Engineer: The target is a bacterial HMA domain-containing protein: MTKIAVPDMMCENCVKRITNALTEADLKFSVSLEEKTVTIDGCENCVKTAVSELEDLGFTPEIP

The starting antibody Fv is: VH: QVQLKESGPGLVAPSQSLSITCTVSGFSIKNVQMNWVRQPPEKGLEWLGMIDDEDGAAYNSALKSRLSITKDNSKSQVFLKMNSLQTDDTARYYCAMLDPKDWPSYWGQGTLVTVSA VL: NIMMTQSPSSLAVSAGEKVTMSCKSSQSLLYRPLQRNMLAWYQQKPGQSPKLLIYWASTRASGVPDRFTGSGSGTDFTLTINSVQTEDLAVYYCHQYWRGHTFGGGTKLEIK

Structure prediction before any mutation:
């Protein structure tokens, strides 16, 4: 499980956009608005895909 | 050069609706959170709401029932509609990019809207 | 909703003096995954749009003079101007960007 920091996840619409994108990428994930994080269940390539999807949506993901 | 330019009606009668357009140049608004902020004369800044995609708006809860924010990415425009205006809605209305990732922060000049009979 | 409270509402000082103003939030702005506070400071000079001074509570925006210092964490934040210049006449707003956006009521700085 890899936790990705998404500090610019500010509202419920952000969660919706992230959820839709990562679902369409066939990833196992969870999104936490309270923590402003995305957690990926998968390999290093799955994490890289998730980071790319988040960047394409205009977010600034960081792996802490 | 990034520019944000608000265009509004200037003078509006009470109980009417306000419509303001923010035109953005030099930058794509497709995946950018665009904000509306107002400032009554001699008073502070009040956030009204934001929009990040064409269906995804969020609002200041105190004003939510009177506000609608929409955007047209192809025209690089963001729209604010506010219903049931009263005199205390007199303010300068700004569009702005408030997220630090959009460094530097960008604000329009704002447009003055006066609500008077 | 996150509420932001600034104090004092106004103050006046002579050029060259040190100024400190306070901003308090109703809940913590500390973003623990990155250990950053989601707090900004804006300067608004008369007749102008707000200008970003500080973000992440203590990071100066580009072109902002060193005399401006942001500090604090969690719910308590401070903007300090260590030697006020006449051009610093403005209202200063704190701003949270944890969830939505909220501005403080502002601190008006006047030069005697």
């Amino acid at each position: 499980m890899t936790k990705i920091a998404v500090p610019d996840m500010m509202c419920e619409n952000c969660v919706k956009r992230i959820t839709n994108a990562l679902t369409e990428a066939d990833l196992k994930f969870s999104v936490s608005l309270e923590e402003k994080t995305v957690t990926i269940d998968g390999c290093e390539n799955c994490v890289k895909t998730a980071v790319s999807e988040l960047e394409d949506l205009g977010f600034t993901p960081e792996i802490p | 050069q990034v520019q944000l330019k608000e265009s509004g009606p200037g003078l509006v009668a009470p109980s009417q609706s306000l419509s303001i357009t923010c035109t953005v140049s030099g930058f794509s608004i497709k995946n950018v959170q665009m904000n509306w902020v107002r400032q009554p004369p001699e008073k502070g800044l009040e956030w009204l709401g934001m929009i990040d995609d064409e269906d995804g708006a969020a609002y200041n809860s105190a004003l939510k029932s009177r506000l609608s924010i929409t955007k047209d990415n192809s025209k690089s425009q963001v729209f604010l509609k506010m219903n049931s205006l009263q005199t205390d809605d007199t303010a300068r209305y700004y569009c702005a990019m408030l997220d630090p990732k959009d460094w530097p922060s960008y604000w329009g000049q704002g447009t003055l809207v006066t609500v008077s009979a | 909703n996150i509420m932001m409270t600034q104090s004092p509402s106004s103050l006046a000082v002579s050029a060259g003096e040190k100024v400190t103003m306070s901003c308090k939030s109703s809940q913590s702005l500390l973003y623990r995954p990155l250990q950053r506070n989601m707090l900004a400071w804006y300067q608004q000079k008369p007749g102008q749009s707000p200008k970003l001074l500080i973000y992440w509570a203590s990071t100066r925006a580009s072109g902002v003079p060193d005399r401006f210092t942001g500090s604090g964490s969690g719910t308590d934040f401070t903007l300090t101007i260590n030697s006020v210049q006449t051009e610093d006449l403005a209202v200063y707003y704190c701003h949270q960007y944890w969830r939505g956006h909220t501005f403080g009521g502002g601190t008006k700085l006047e030069i005697k």

Analyst: All structures and outcomes here are computed predictions, untested by experiment.

Engineer: With the heavy (H:) and light (L:) chains each numbered sequentially, what does H:Asn31Gly/L:Tyr31Asn/L:Arg36Glu do?

Analyst: This mutant is a far poorer predicted binder than the start, with no reliable placement on the target. Originally, H:Asn31 hydrogen-bonds to target Arg17 and the Asp56 backbone, while L:Tyr31 lies against target Ala5, Pro7 and Lys36. L:Arg36 forms a salt bridge with target Glu62, which would probably repel a glutamate. Any of the changes could be responsible.

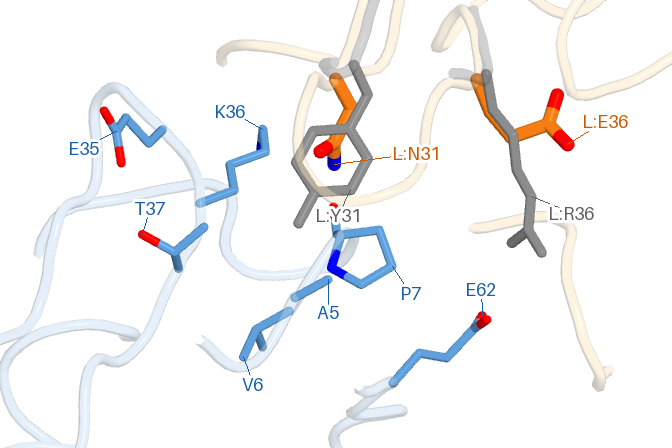
L:Tyr31Asn/L:Arg36Glu overlaid on the earlier pose, with old side chains gray, new ones orange and target residues, including Pro7, Lys36 and Glu62, blue. In every panel, a dashed line is a polar contact in that particular model; the description keeps to bonds found in a majority of the models.

Engineer: What about H:Gly56Asp/L:Leu34Phe/L:Gly100Ser?

Analyst: It comes out far behind in the prediction, so the start remains the parent sequence. There, L:Leu34 in CDR-L1 rests against target Ala5, Pro7 and Glu62, while H:Gly56 and L:Gly100 graze target Asn13 and Met10, respectively. Every change adds bulk, so crowding is plausible, but the mutant gives no dependable complex to inspect.

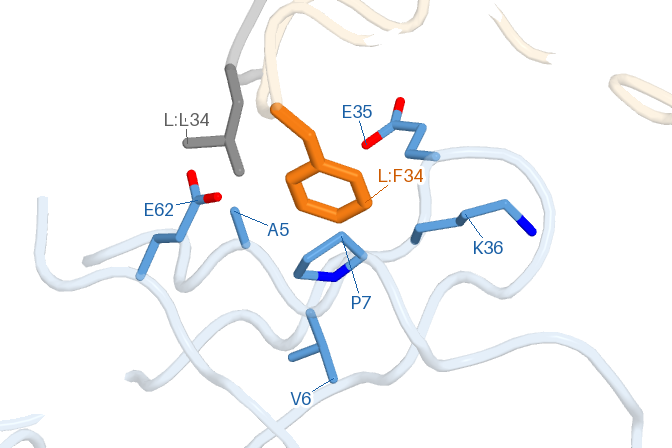
L:Leu34Phe beside target Ala5, Pro7 and Glu62.

Engineer: And L:Leu34Pro alone?

Analyst: The modelled interaction gets much weaker. Proline still touches target Glu62 but gives up Ala5 and Pro7. Nearby, L:Tyr31 loses its hydrogen bond to the target Val6 backbone, L:Met38 leaves target Lys36, and L:Trp56 leaves target Pro7. Proline's constrained backbone may distort the loop.

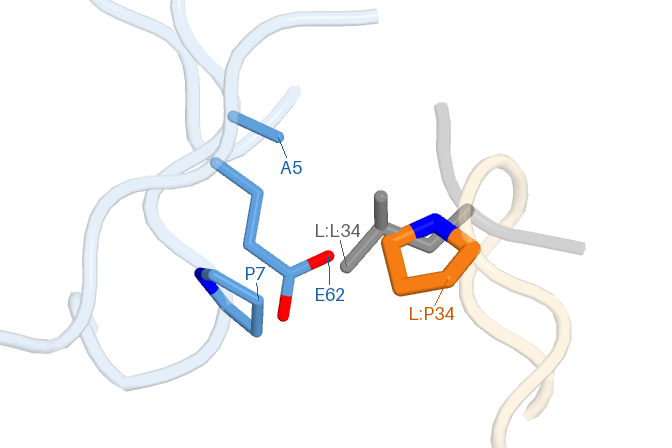
L:Leu34Pro with target Ala5, Pro7 and Glu62.

Engineer: How does H:Asp53Gly fare?

Analyst: It is superior by the score and becomes the parent sequence. The aspartate in CDR-H2 forms a salt bridge with target Arg17, which glycine hardly reaches. Neighbouring H:Asp52 keeps its own bridge to that arginine and now hydrogen-bonds to target Asn13 through its backbone instead of its side chain. The second acid may be dispensable, and glycine may let the loop settle.

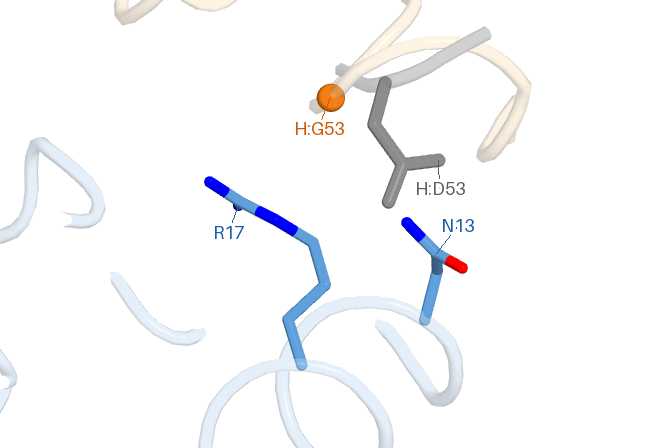
H:Asp53Gly near target Asn13 and Arg17.

Engineer: What happens with L:Leu34Met?

Analyst: It is predicted to weaken binding greatly. Methionine meets target Ala5, Pro7 and Glu62 just as leucine does, but L:Pro33 comes off target Thr37 and the salt bridge between L:Arg36 and target Glu62 disappears. The longer, more flexible side chain may unsettle its neighbours.

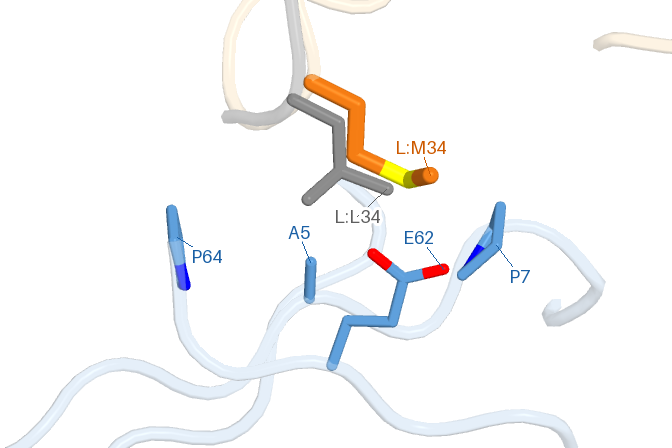
L:Leu34Met among target Ala5, Pro7, Glu62 and Pro64.

Engineer: And H:Asn31Asp/H:Asp52Glu/L:Pro33Ala?

Analyst: That mutant is far inferior by the score. H:Asp31 in CDR-H1 trades a hydrogen bond to the target Asp56 backbone for a salt bridge with target Arg17. H:Glu52 preserves the aspartate's contacts, while L:Ala33 only skims target Thr37, where proline sits snugly. H:Gln33 also loses its bond to the target Asp8 backbone. Added charge pairing apparently fails to cover the losses, though no single change can be blamed.

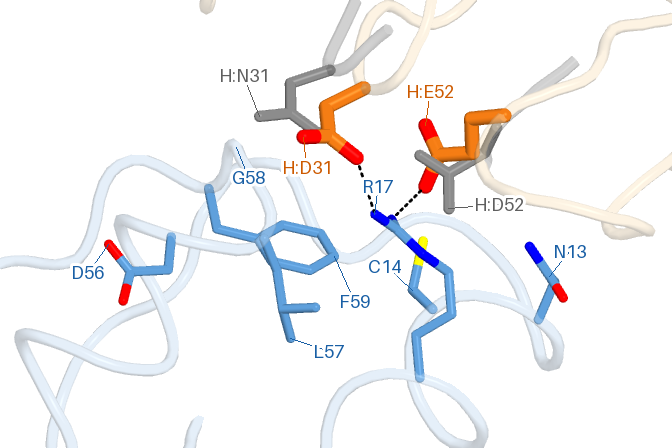
H:Asn31Asp/H:Asp52Glu with target Asn13, Arg17, Asp56 and Leu57.

Engineer: What comes of H:Met50Leu/H:Lys101Asn/L:Trp98Ala?

Analyst: It is a much poorer predicted binder, and its position on the target is uncertain. In the parent sequence, H:Met50 covers target Met10 and Cys11. H:Lys101 in CDR-H3 lies along target Asp8 and Thr60 and bonds to the Gly58 backbone, and the L:Trp98 backbone bonds to target Lys36. Asparagine may lack lysine's reach, but the effects cannot be separated.

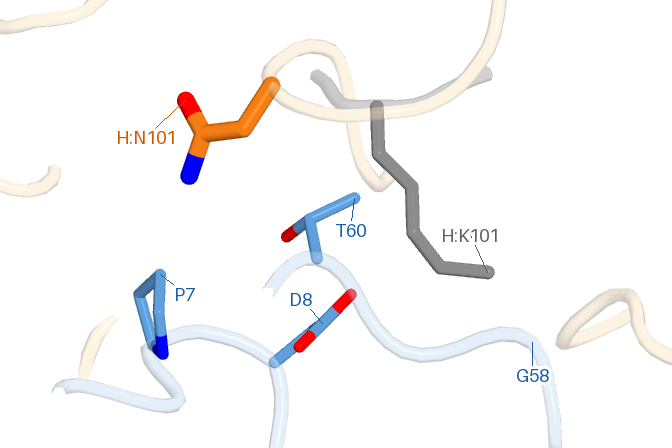
H:Lys101Asn overlaid on the earlier pose near target Asp8, Gly58 and Thr60.

Engineer: How about L:Tyr31Ile?

Analyst: The prediction puts it far behind. Isoleucine retains contact with target Pro7 and Lys36, but loses Ala5 and the hydrogen bonds to the Val6 and Lys36 backbones. New contacts between CDR-L3 and target Met10 do not rescue it. This site seems to need tyrosine's combination of a broad ring and a hydroxyl.

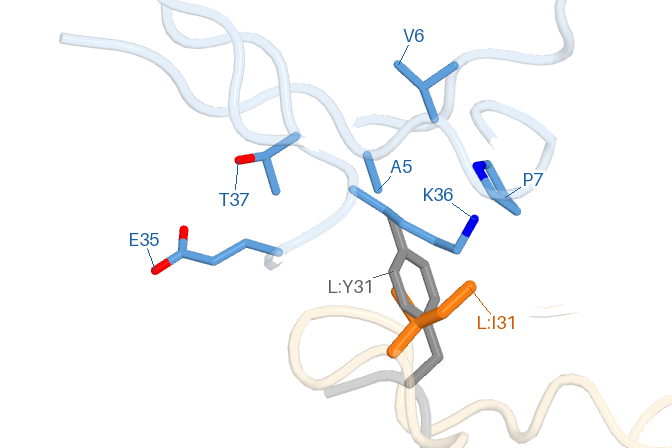
L:Tyr31Ile beside target Ala5, Val6, Pro7 and Lys36.

Engineer: What does L:Leu34Pro do now that the parent sequence carries H:Gly53?

Analyst: Again the modelled interaction gets much weaker. This time no trustworthy arrangement emerges to compare with leucine's contacts at target Ala5, Pro7 and Glu62. Proline appears to suit this position in neither background.

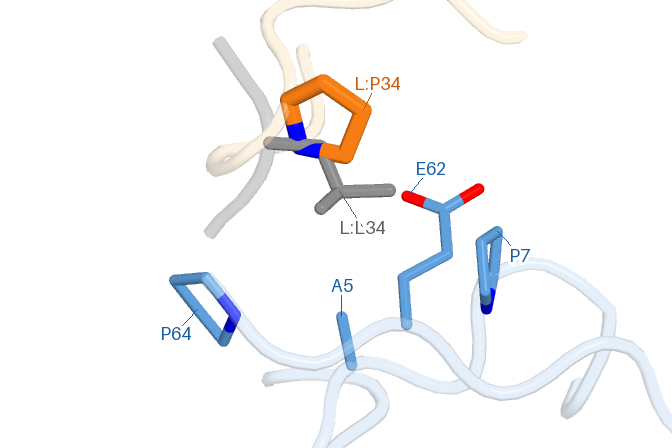
L:Leu34Pro near target Ala5, Pro7, Glu62 and Pro64.

Engineer: And L:Leu34Gly?

Analyst: It is inferior by the score, though less severely than proline or methionine. Glycine holds none of leucine's contacts, and L:Tyr31 slips off target Ala5. Leucine's shape seems to matter, and an empty space may cost less than an ill-fitting residue.

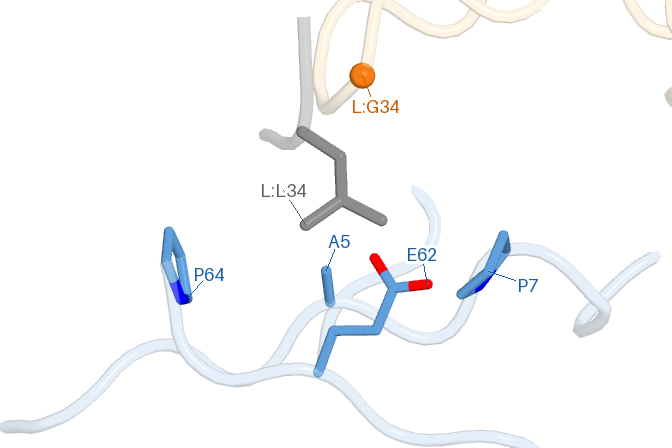
L:Leu34Gly with target Ala5, Pro7, Glu62 and Pro64.

Engineer: What is the result for H:Val32His/H:Asp52Glu/L:Arg99Lys?

Analyst: It is predicted to strengthen binding, and all three changes enter the parent sequence. H:Glu52 keeps the salt bridge to target Arg17 and the backbone bond to target Asn13. It also settles against target Cys11 and Cys14, adding hydrogen bonds to Asn13 and the Cys14 backbone. The other two positions make no lasting target contact before or after. Glutamate's extra reach is a plausible explanation, but it is not isolated here, and the same change appears in an earlier losing mutant.

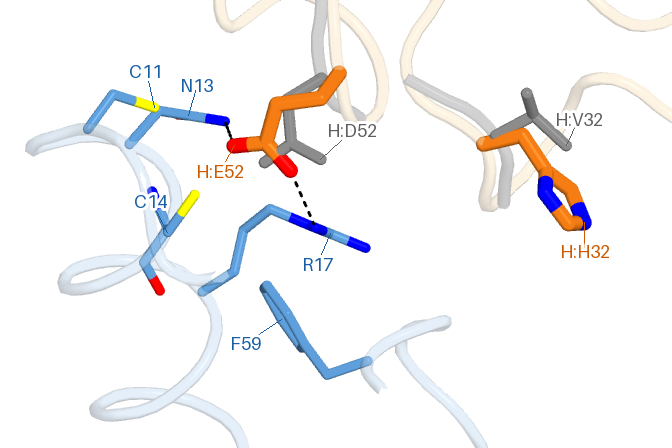
H:Val32His/H:Asp52Glu with target Cys11, Asn13, Cys14 and Arg17.

Engineer: How does L:Arg36Tyr compare?

Analyst: It comes out far behind in the prediction. The salt bridge to target Glu62 becomes a hydrogen bond, and across the interface H:Glu52 loses its hold on target Cys11 and Cys14. A neutral donor appears to be a poor substitute for positive charge here.

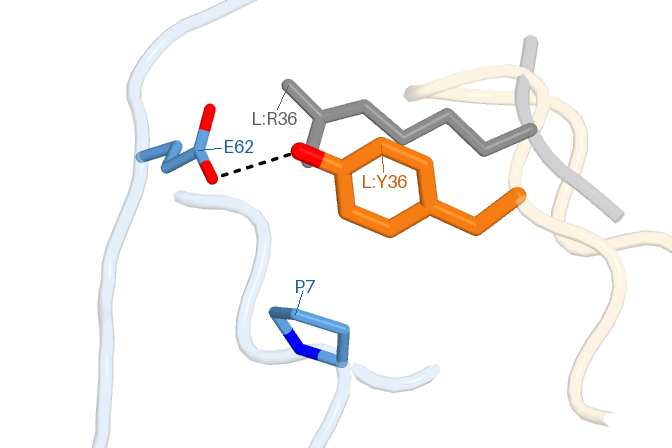
L:Arg36Tyr beside target Pro7 and Glu62.

Engineer: And H:Asp55Glu?

Analyst: Predicted binding is essentially unchanged, and the parent sequence keeps aspartate. Aspartate brushes target Asn13, whereas glutamate brushes target Lys16. Neither engages firmly, which suggests that this edge of CDR-H2 tolerates either length.

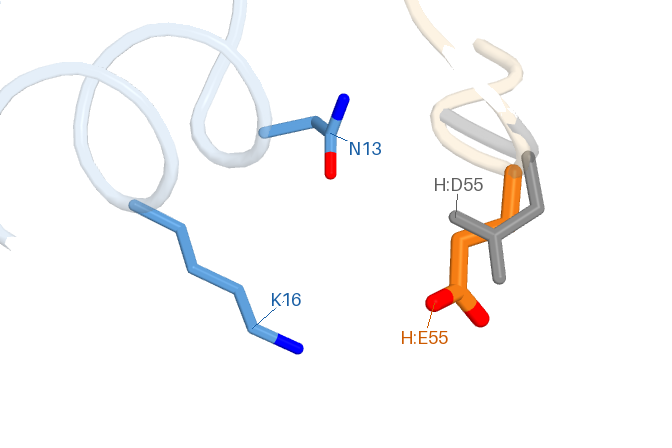
H:Asp55Glu near target Asn13 and Lys16.

Engineer: What about H:Gly56Ser, next door?

Analyst: This mutant is a poorer predicted binder. Serine makes fuller contact with target Asn13, but H:Met50 loses target Cys11, and H:Glu52 loses both its packing and its hydrogen bond at target Cys14. Even a small side chain may nudge the loop away from more useful contacts.

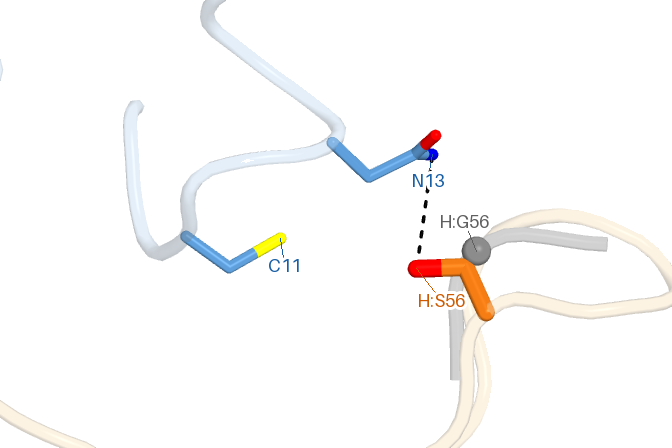
H:Gly56Ser with target Cys11 and Asn13.

Engineer: What does L:Tyr31Glu do?

Analyst: It is predicted to weaken binding sharply, leaving no convincing bound structure. A carboxylate is unlikely to replace the ring against target Ala5, Pro7 and Lys36, and it cannot donate a hydrogen bond to the target backbone as tyrosine's hydroxyl can.

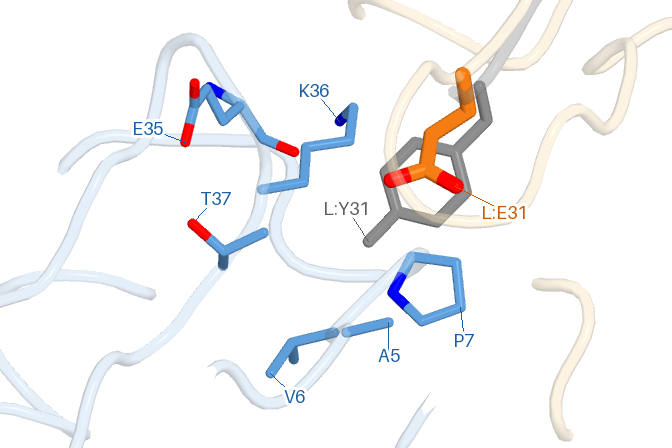
L:Tyr31Glu overlaid on the earlier pose near target Val6, Pro7, Glu35 and Lys36.

Engineer: And H:Pro100Leu?

Analyst: The modelled interaction gets stronger, so leucine joins the parent sequence. Neither residue touches the target consistently, so direct contacts do not explain the gain. However, neighbouring H:Asp99 no longer sits close to target Asp8. Removing proline may let CDR-H3 ease the repulsion between those acids.

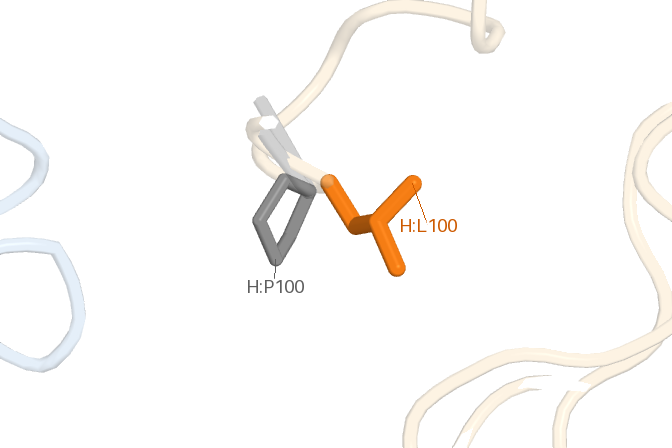
H:Pro100Leu, with no target residue near enough to be drawn.

Engineer: How does H:Ala58Val/H:Asp99Gln/H:Pro104Ser/L:Arg32Lys fare?

Analyst: It is a better predicted binder and becomes the parent sequence. H:Val58 reaches target Cys11 and H:Gln99 rests against target Asp8, whereas their predecessors make no stable contact. H:Met50 and H:Glu52 give up target Cys11, and the other two changed positions stay clear of the target. A larger nonpolar group by the cysteine and a neutral amide by the acid both make chemical sense, but the credit belongs to the set.

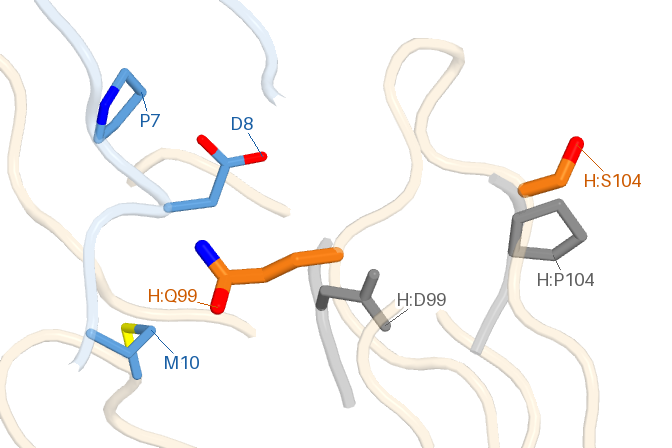
H:Asp99Gln/H:Pro104Ser with target Pro7, Asp8 and Met10.

Engineer: Which design is best overall?

Analyst: That last mutant, which comes out far ahead of the start in the prediction and has a confidently modelled interface. It carries H:Val32His/H:Asp52Glu/H:Asp53Gly/H:Ala58Val/H:Asp99Gln/H:Pro100Leu/H:Pro104Ser and L:Arg32Lys/L:Arg99Lys.

Its sequence is: VH: QVQLKESGPGLVAPSQSLSITCTVSGFSIKNHQMNWVRQPPEKGLEWLGMIEGEDGAVYNSALKSRLSITKDNSKSQVFLKMNSLQTDDTARYYCAMLQLKDWSSYWGQGTLVTVSA VL: NIMMTQSPSSLAVSAGEKVTMSCKSSQSLLYKPLQRNMLAWYQQKPGQSPKLLIYWASTRASGVPDRFTGSGSGTDFTLTINSVQTEDLAVYYCHQYWKGHTFGGGTKLEIK

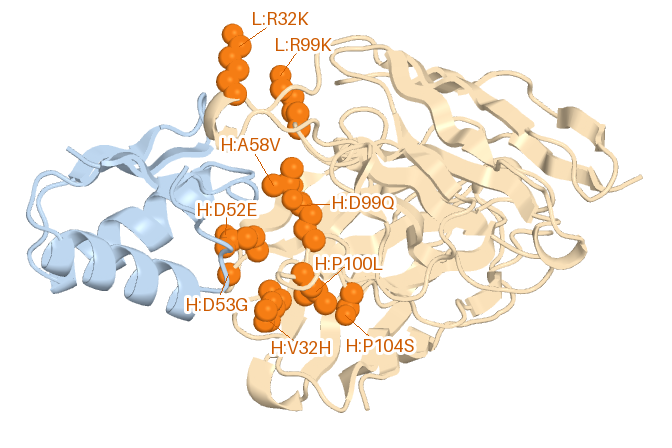
The whole final complex, with the target pale blue, the binder pale orange and side chains that differ from the start as orange spheres.

Engineer: What does this target want from a binder?

Analyst: The predictions favor keeping the CDR-L1 anchors. L:Tyr31 supplies a ring against target Pro7 and hydrogen bonds to the Val6 and Lys36 backbones. L:Leu34 supplies a branched nonpolar side chain by target Ala5 and Glu62, and L:Arg36 a positive charge for that glutamate. Every replacement tried at these positions falls behind, even methionine for leucine.

On the heavy chain, they favor an acid at H:52 reaching target Asn13, Cys14 and Arg17, glycines at H:53 and H:56, and leucine over proline at H:100. Support for glutamate as that acid, for H:Val58 by target Cys11 and for neutral H:Gln99 by target Asp8 comes only from combined changes, as does the case for keeping H:Asn31, H:Met50, H:Lys101 and L:Trp98.

They disfavor proline at L:34 and, more tentatively, an acid close to target Asp8. They also argue against gaining a local contact at the expense of those the surrounding loop already makes.